Substitutions at the interface of a nanobody with an Arm DNA-binding domain-containing protein

The target was an Arm DNA-binding domain-containing protein from Bacteroidota, and the sequence used may represent one domain of it. The modelled site combined a helical surface with neighbouring strand and loop residues.

Target sequence: MLEKNLSLNFFLKGSKKDSNSRYVYLRITIDGICKETSISYKWDLTRWNQKSERAIGNKEDAKILNLHLDSIVSKIHQYKLVLLNTDKTLSIEPLMNFIKGNSEEKPRVLVEFQKHNDEMLKLVPREFAPATHKRYVTARSHVAEFIQRKYKRDDFELRELNYEFIVSYELDMQIKTAH

The binder was a 126-residue nanobody (VHH) with this starting sequence: EVQLLESGGGLVQAGDSLRLSCAASGRPISDYSMGWFRQAPGKEREFVAAILRNFGSTYYADSVKGRFTISRDNAKNTVYLQMNSLKPEDTAIYYCAALSSLSLLSLLKPDGYDYWGQGTQVTVSS

The two are predicted to dock like this:
Amino acid sequence: MLEKNLSLNFFLKGSKKDSNSRYVYLRITIDGICKETSISYKWDLTRWNQKSERAIGNKEDAKILNLHLDSIVSKIHQYKLVLLNTDKTLSIEPLMNFIKGNSEEKPRVLVEFQKHNDEMLKLVPREFAPATHKRYVTARSHVAEFIQRKYKRDDFELRELNYEFIVSYELDMQIKTAH
Amino acid sequence: EVQLLESGGGLVQAGDSLRLSCAASGRPISDYSMGWFRQAPGKEREFVAAILRNFGSTYYADSVKGRFTISRDNAKNTVYLQMNSLKPEDTAIYYCAALSSLSLLSLLKPDGYDYWGQGTQVTVSS
């Protein structure tokens, strides 16, 4: 009996027309719905066998790539088994999220702050005064400016927050903020 | 940029086990392939183990294969090296390193890594 729902295919895809260097991609098909993602590693197209969907040769980099591709397939099948054991169905978007190296969300400080402010706005004026929402918008802006000023970054992941961050932010607000 | 700090080194006896930790700050370790290297006195820094950025495939030097295990915990932003059945020849300063390159050959070479920890001493007495 043919495999019913899941197909996995590795292939090379490139942005450079004048070189043999490409990126290794994975194509996933579930019930006719198809999506592709990069596995983020470069490879020489002359050292690739598309029939086997694997690197050619005995050099260490080819062995490393082929072991990596085998590991990805194994982890996807383990993921599928977990879903079966928890009575969940296999669908393309959750699998794509798993494959992108991200089986967990990576919540970011400013993104979560914005979600909070947006939810608060939905409850204005019944649950919150308009001025209260405006104060939270301003607070988010101060955090964003601090992150950019101190760390030269757009945002922080929540798991990166530590005591040093909080102390530095409090000091920065005392020095920089005028009411 | 990522900052790396190794811990867990020390003096142990042959046959003992030891676990090294490499705590990262500044950037998530999920952005990097991670490696462990070691340097014995008077010798060049040599590859010990590596874990790839995506899906966590692992590679080991032949001298440690079967005895050492590299792992990562993205939630704790930490890479580990579990060292079992330690031998006097495992005595070295152990370094954690992060590789942002997509080149698989760079994974095994110290000069391919972008960021390094300060190192932690492991001494195995006979």

Residues were numbered sequentially along each chain, without an antibody numbering scheme. All structures were predicted by computation, and all effects were estimated from their interfaces rather than measured.

The first step changed Asn54 to Ser in the binder's CDR2 loop and Leu105 to Ser in CDR3. In simulations of the complex, the variant was predicted to bind more favorably than the starting design, which could not be placed reliably on the target. Ser54 now grazed target Ile39, Ser40 and His68, while Ser105 lay just within reach of target Asp61. With contacts so light, the smaller side chains may have helped by removing an obstruction. Both were carried forward in the current lead.

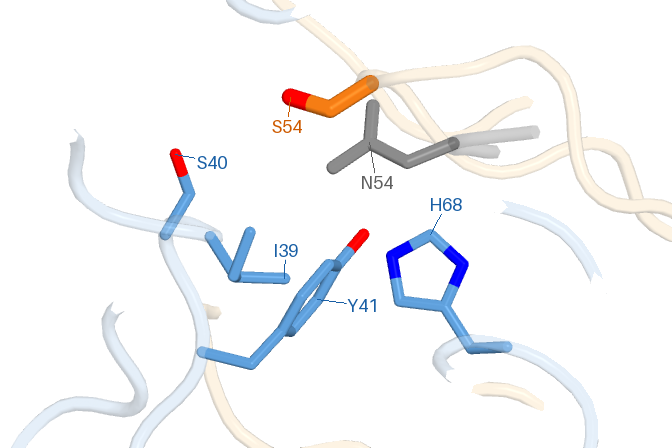
Asn54 to Ser, with the old side chain in gray, the new one in orange and target Ile39, Ser40, Tyr41 and His68 in blue. The close-ups each come from a single predicted structure, whose polar contacts are dashed; the text follows the consensus of the predictions, so the two can differ.

Scoring Ser57 to Thr in CDR2 with Leu102 to Arg in CDR3 predicted far better binding than the current lead. Thr57 kept serine's hydrogen bonds to target His68 and Ser71 and added packing against Leu67, plausibly through its extra methyl group. Leu102 had rested on target Ser40 and made a backbone hydrogen bond with Lys42; Arg102 lacked that bond but contacted both Ser40 and Tyr41. The binder also shifted, its Leu104 moving from target Ile64 to Asp61 and its Ser33 losing a hydrogen bond to target Tyr41. Both substitutions were kept, although their contributions could not be separated.

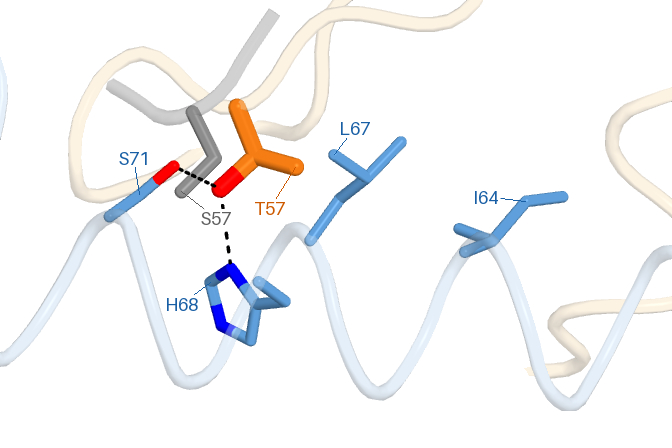
Ser57 to Thr beside target Ile64, Leu67, His68 and Ser71.

Leu52 to Met with Thr57 to Tyr, both in CDR2, amounted to a large predicted setback. Leu52 and Thr57 had both lain against target His68, but the variant had no dependable binding orientation. A flexible methionine and a bulky tyrosine may have disturbed that close fit, and the lead was unchanged.

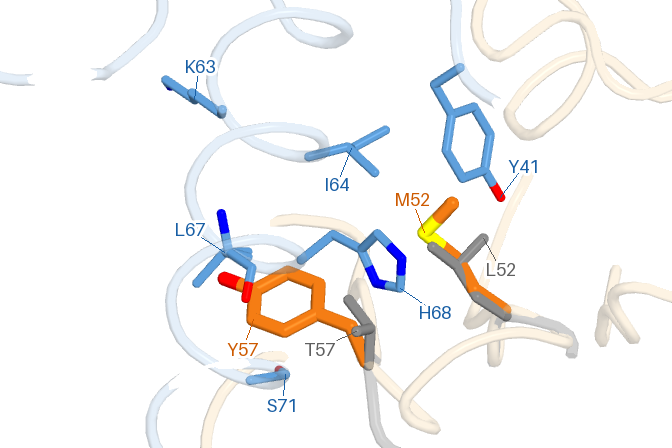
Leu52 to Met and Thr57 to Tyr, overlaid on the earlier pose, near target Tyr41, Leu67, His68 and Ser71.

Were the binder to carry Ser54 to Arg in CDR2 and Leu107 to Asp in CDR3, its affinity was expected to fall far below the lead's. Ser54 had touched target Ser103, and Leu107 had covered target Ile64. The variant could not be positioned with confidence, possibly because arginine needed more room or because aspartate brought a charge to a hydrophobic contact.

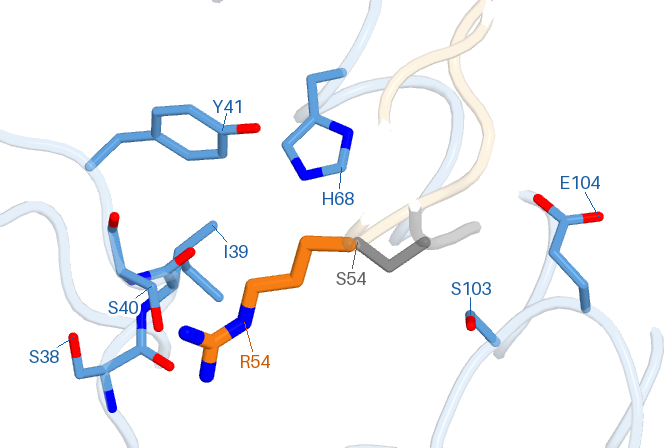
Ser54 to Arg, overlaid on the earlier pose, near target Ser40, Tyr41, His68, Ser103 and Glu104.

The variant combining Arg102 to Leu and Leu107 to Phe was predicted to bind much less tightly than the current lead. No reliable complex showed what became of the contacts with target Ser40, Tyr41 and Ile64. Leu102 had been compatible with a defined pose earlier, which cast some suspicion on the larger Phe107 without isolating it.

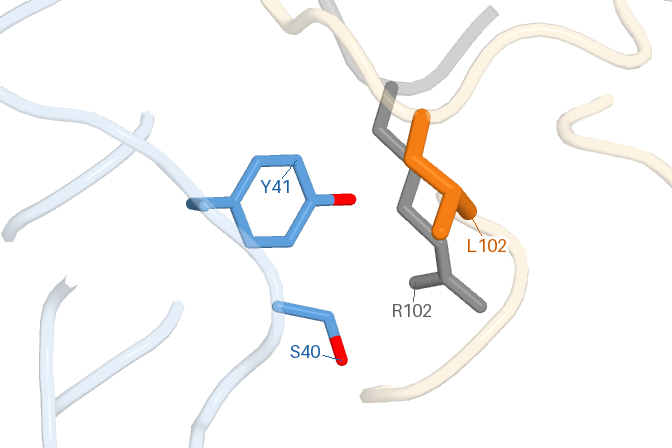
Arg102 to Leu, overlaid on the earlier pose, beside target Ser40 and Tyr41.

Given Leu52 to Phe and Thr57 to Arg, the binder was expected to fall well short of the lead. Its placement was again uncertain. Both substitutions enlarged side chains that had packed against target His68, so crowding at this helix was a plausible cause.

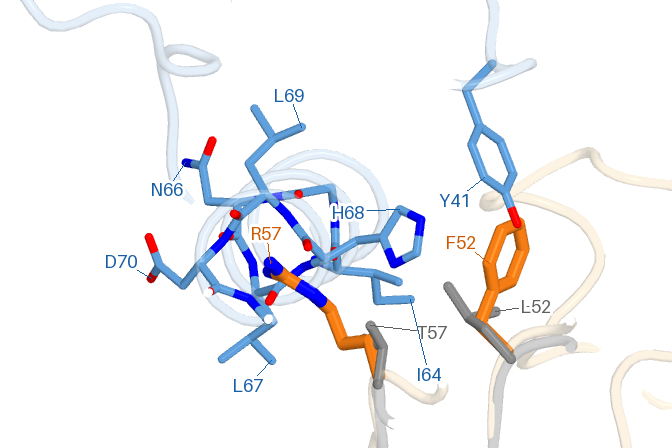
Leu52 to Phe and Thr57 to Arg, overlaid on the earlier pose, near target Tyr41, Ile64, Leu67, His68 and Ser71.

In simulations, the variant with Leu108 to Ile in CDR3 was predicted to bind more favorably than the current lead. Leucine had contacted target Glu60 and Ile64, whereas isoleucine, which branches closer to the backbone, contacted only Glu60. Binder Arg27 also came near the like-charged target Arg108. These contacts did not explain the gain, but Ile108 was carried forward.

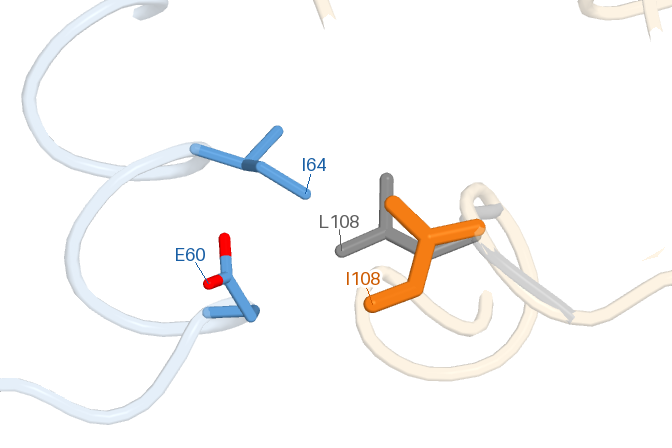
Leu108 to Ile, with the old binder overlaid on the new pose, beside target Glu60 and Ile64.

Scoring Thr57 to Ser with Arg102 to Lys predicted poorer binding than this new lead. Ser57 preserved the hydrogen bonds to target His68 and Ser71 but no longer reached Leu67. In the lead, Arg102 lay against target Ser40, Tyr41 and Glu104, forming a salt bridge with the last; Lys102 bridged to both Glu104 and Glu105 but left Ser40. Binder Tyr59 lost its packing against target Glu60, while binder Leu104 regained target Ile64. The added charge pairing apparently did not make up for the lost packing.

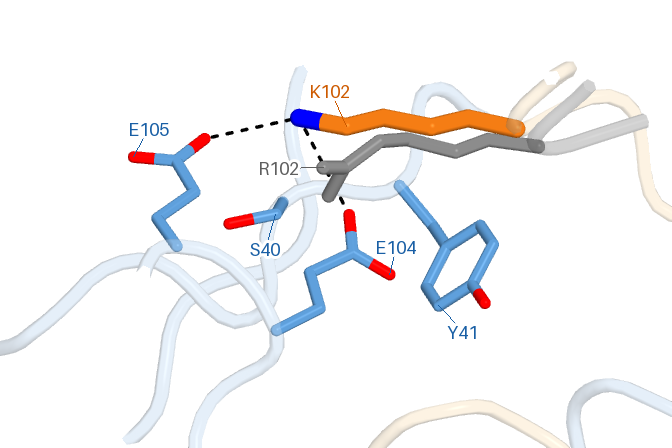
Arg102 to Lys among target Ser40, Tyr41, Glu104 and Glu105.

Thr57 to Phe, made alone, was a large computed setback. The ring still lay against target Leu67 and His68 but had no hydroxyl to bond with His68 and Ser71. New backbone hydrogen bonds elsewhere, from binder Phe55 to target Lys75 and binder Arg102 to target Lys42, did not compensate. This suggested that packing alone was insufficient at position 57.

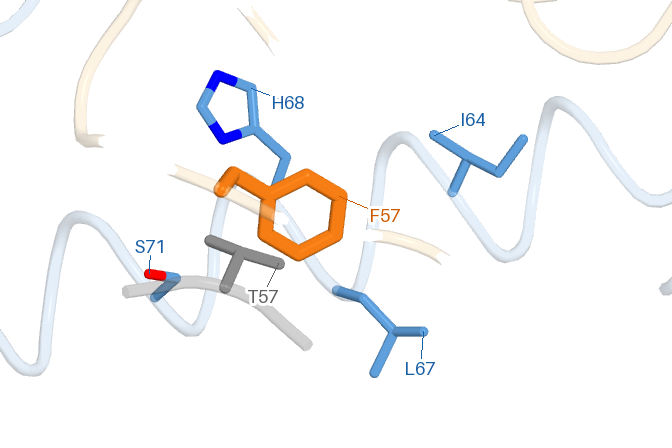
Thr57 to Phe beside target Ile64, Leu67, His68 and Ser71.

With Leu104 to Tyr in CDR3, affinity was predicted to drop sharply from that of the lead. Leucine had sat among target Tyr41, Asp61 and Leu65. Tyrosine kept those neighbours, extended to Trp43, Ile64 and His68, and hydrogen-bonded to His68. However, binder Phe55 lost its packing against that histidine, and binder Thr57 lost its hydrogen bond to it. The larger side chain seemed to have gained its contacts at the expense of more valuable ones in CDR2.

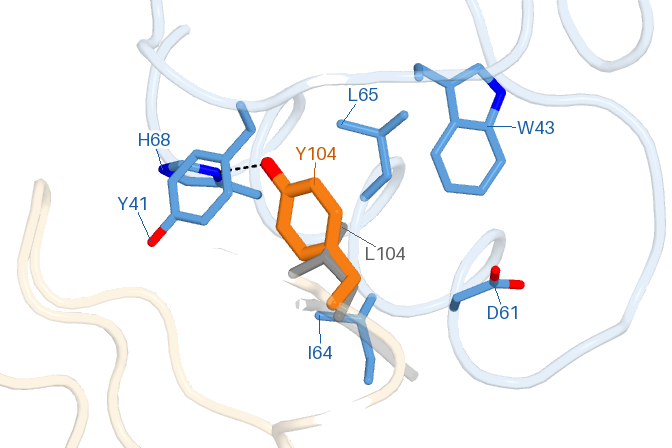
Leu104 to Tyr among target Tyr41, Trp43, Asp61, Ile64, Leu65 and His68.

The variant with Ser54 to Thr and Ser105 to Pro was modelled as binding far less tightly than the current lead. Thr54 added target Asn102 to the existing Ser103 contact, and Pro105 pressed against target Asp61, which serine had only brushed. The contacts offered no clear explanation, although proline may have restricted the CDR3 backbone.

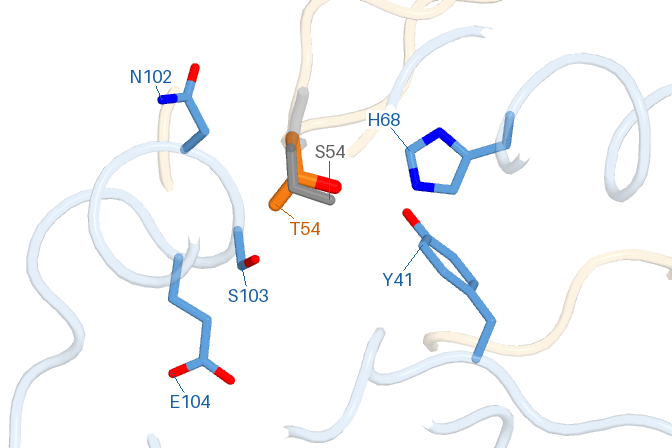
Ser54 to Thr near target Tyr41, His68, Asn102, Ser103 and Glu104.

Given Thr57 to Glu, the binder was expected to fall far behind the lead. No trustworthy pose was obtained. A longer, charged side chain probably could not reproduce threonine's compact combination of packing against target Leu67 and hydrogen bonding to His68 and Ser71.

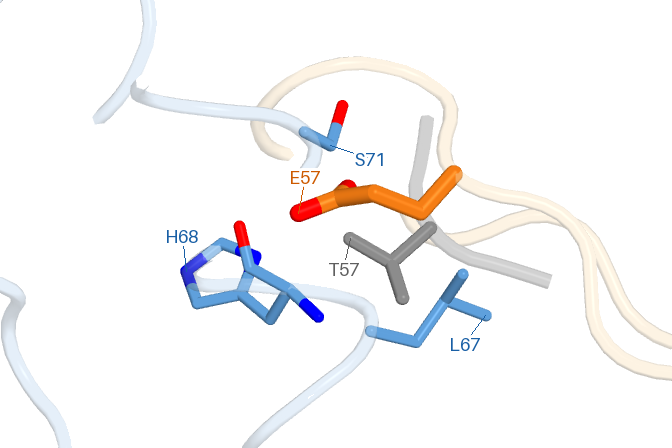
Thr57 to Glu beside target Leu67, His68 and Ser71.

In the simulated complex, the variant with Arg102 to Lys and Leu107 to Val was predicted to bind less favorably than the current lead. Lys102 again lacked the contact with target Ser40, and its salt bridge went to Glu105 instead of Glu104. The shorter Val107 still reached target Ile64, but binder Gly26 lost its backbone hydrogen bond with target Asp154. Either substitution could have been responsible.

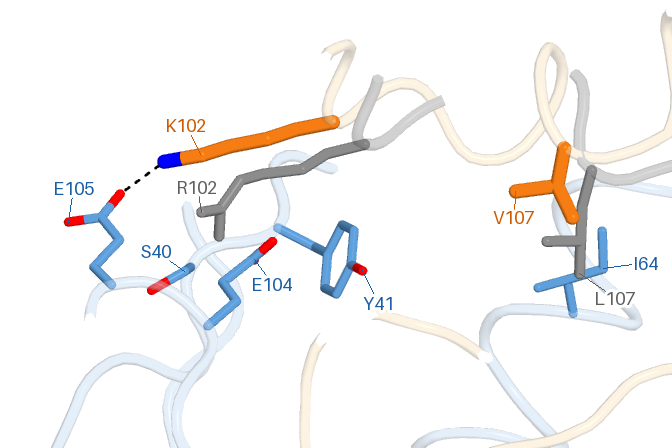
Arg102 to Lys and Leu107 to Val with target Ser40, Tyr41, Ile64, Glu104 and Glu105.

Scoring Phe55 to Ser in CDR2 with Arg102 to Tyr predicted much poorer binding than the lead. Phe55 had nestled among target His68, Ile72, Lys75, Ile99, Asn102 and Ser103, a space that serine was probably too small to fill. Tyrosine, in turn, lacked the charge for a salt bridge with target Glu104. The variant had no reliable orientation, and the two effects remained unresolved.

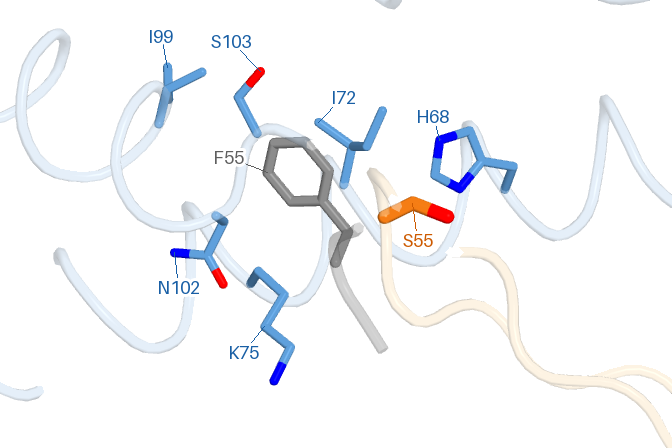
Phe55 to Ser, overlaid on the earlier pose, among target His68, Ile72, Lys75, Ile99, Asn102 and Ser103.

Arg53 to Tyr in CDR2 was a predicted setback relative to the lead. Arg53 had formed a salt bridge with target Glu104, whereas tyrosine lay against target Tyr41. The binder shifted, and its CDR1 residues Gly26 and Ser30 lost hydrogen bonds to target Asp154 and Glu157, respectively. The salt bridge may therefore have helped to set the overall orientation.

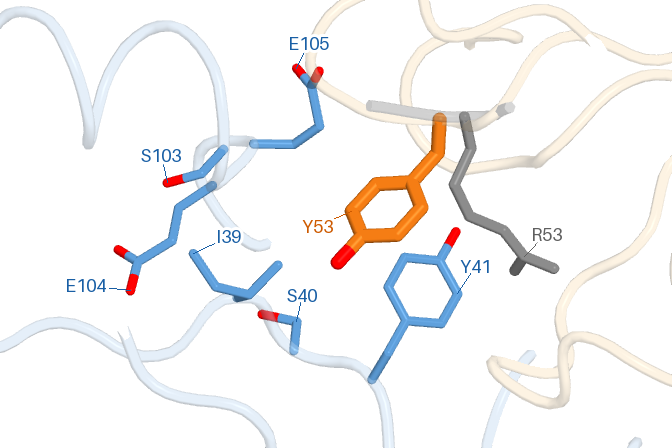
Arg53 to Tyr near target Ser40, Tyr41, Ser103, Glu104 and Glu105.

Were the binder to carry Arg102 to Asp, its affinity was expected to fall below the lead's. Asp102 left target Ser40, Tyr41 and Glu104, instead hydrogen-bonding to Tyr23 and, through the backbone, to Lys42. The pose changed, and the same CDR1 hydrogen bonds were lost, although binder Ser33 regained its bond to target Tyr41. Reversing the charge beside target Glu104 probably drove this rearrangement.

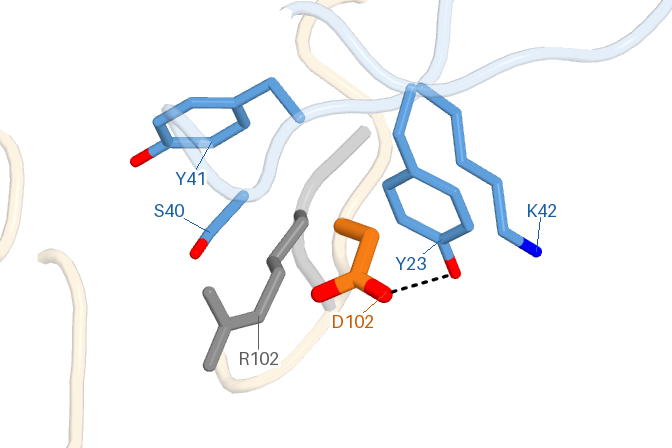
Arg102 to Asp, with the old binder overlaid on the new pose, near target Tyr23, Ser40, Tyr41 and Lys42.

The best design overall was the lead from the seventh step, carrying Asn54 to Ser, Ser57 to Thr, Leu102 to Arg, Leu105 to Ser and Leu108 to Ile. It had a confidently modelled interface and was predicted to bind far better than the starting design.

Final sequence: EVQLLESGGGLVQAGDSLRLSCAASGRPISDYSMGWFRQAPGKEREFVAAILRSFGTTYYADSVKGRFTISRDNAKNTVYLQMNSLKPEDTAIYYCAALSSRSLSSLIKPDGYDYWGQGTQVTVSS

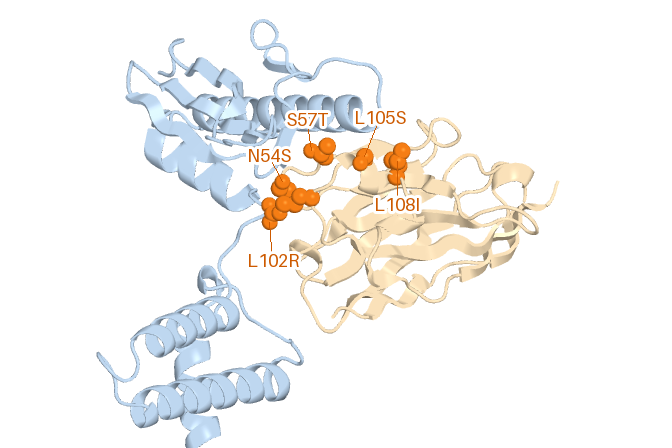
The final complex, with the target in pale blue, the binder in pale orange and side chains that differ from the start as orange spheres.

Taken together, the predictions favored a binder whose CDR2 fitted closely around target His68. Position 57 was best served by threonine, a short hydroxyl-bearing residue that bonded to target His68 and Ser71 while touching Leu67. Aliphatic Leu52 and aromatic Phe55 completed that part of the binder, though neither was varied alone. Arginines were favored at binder positions 53 and 102, facing target Glu104. In CDR3, aliphatic Leu104, Leu107 and Ile108 covered the target helix from Glu60 to Leu65, and small serines were preferred at binder positions 54 and 105, on the evidence of paired substitutions. Binder Gly26, Ser30, Asp31 and Tyr59, never varied, added polar contacts with target Asp154, Glu157, Arg108 and Glu60, respectively. The predictions argued against bulky or charged residues at binder position 57, tyrosine at 53 or 104, an acidic residue at 102, and extra contacts that displaced those already made with target His68.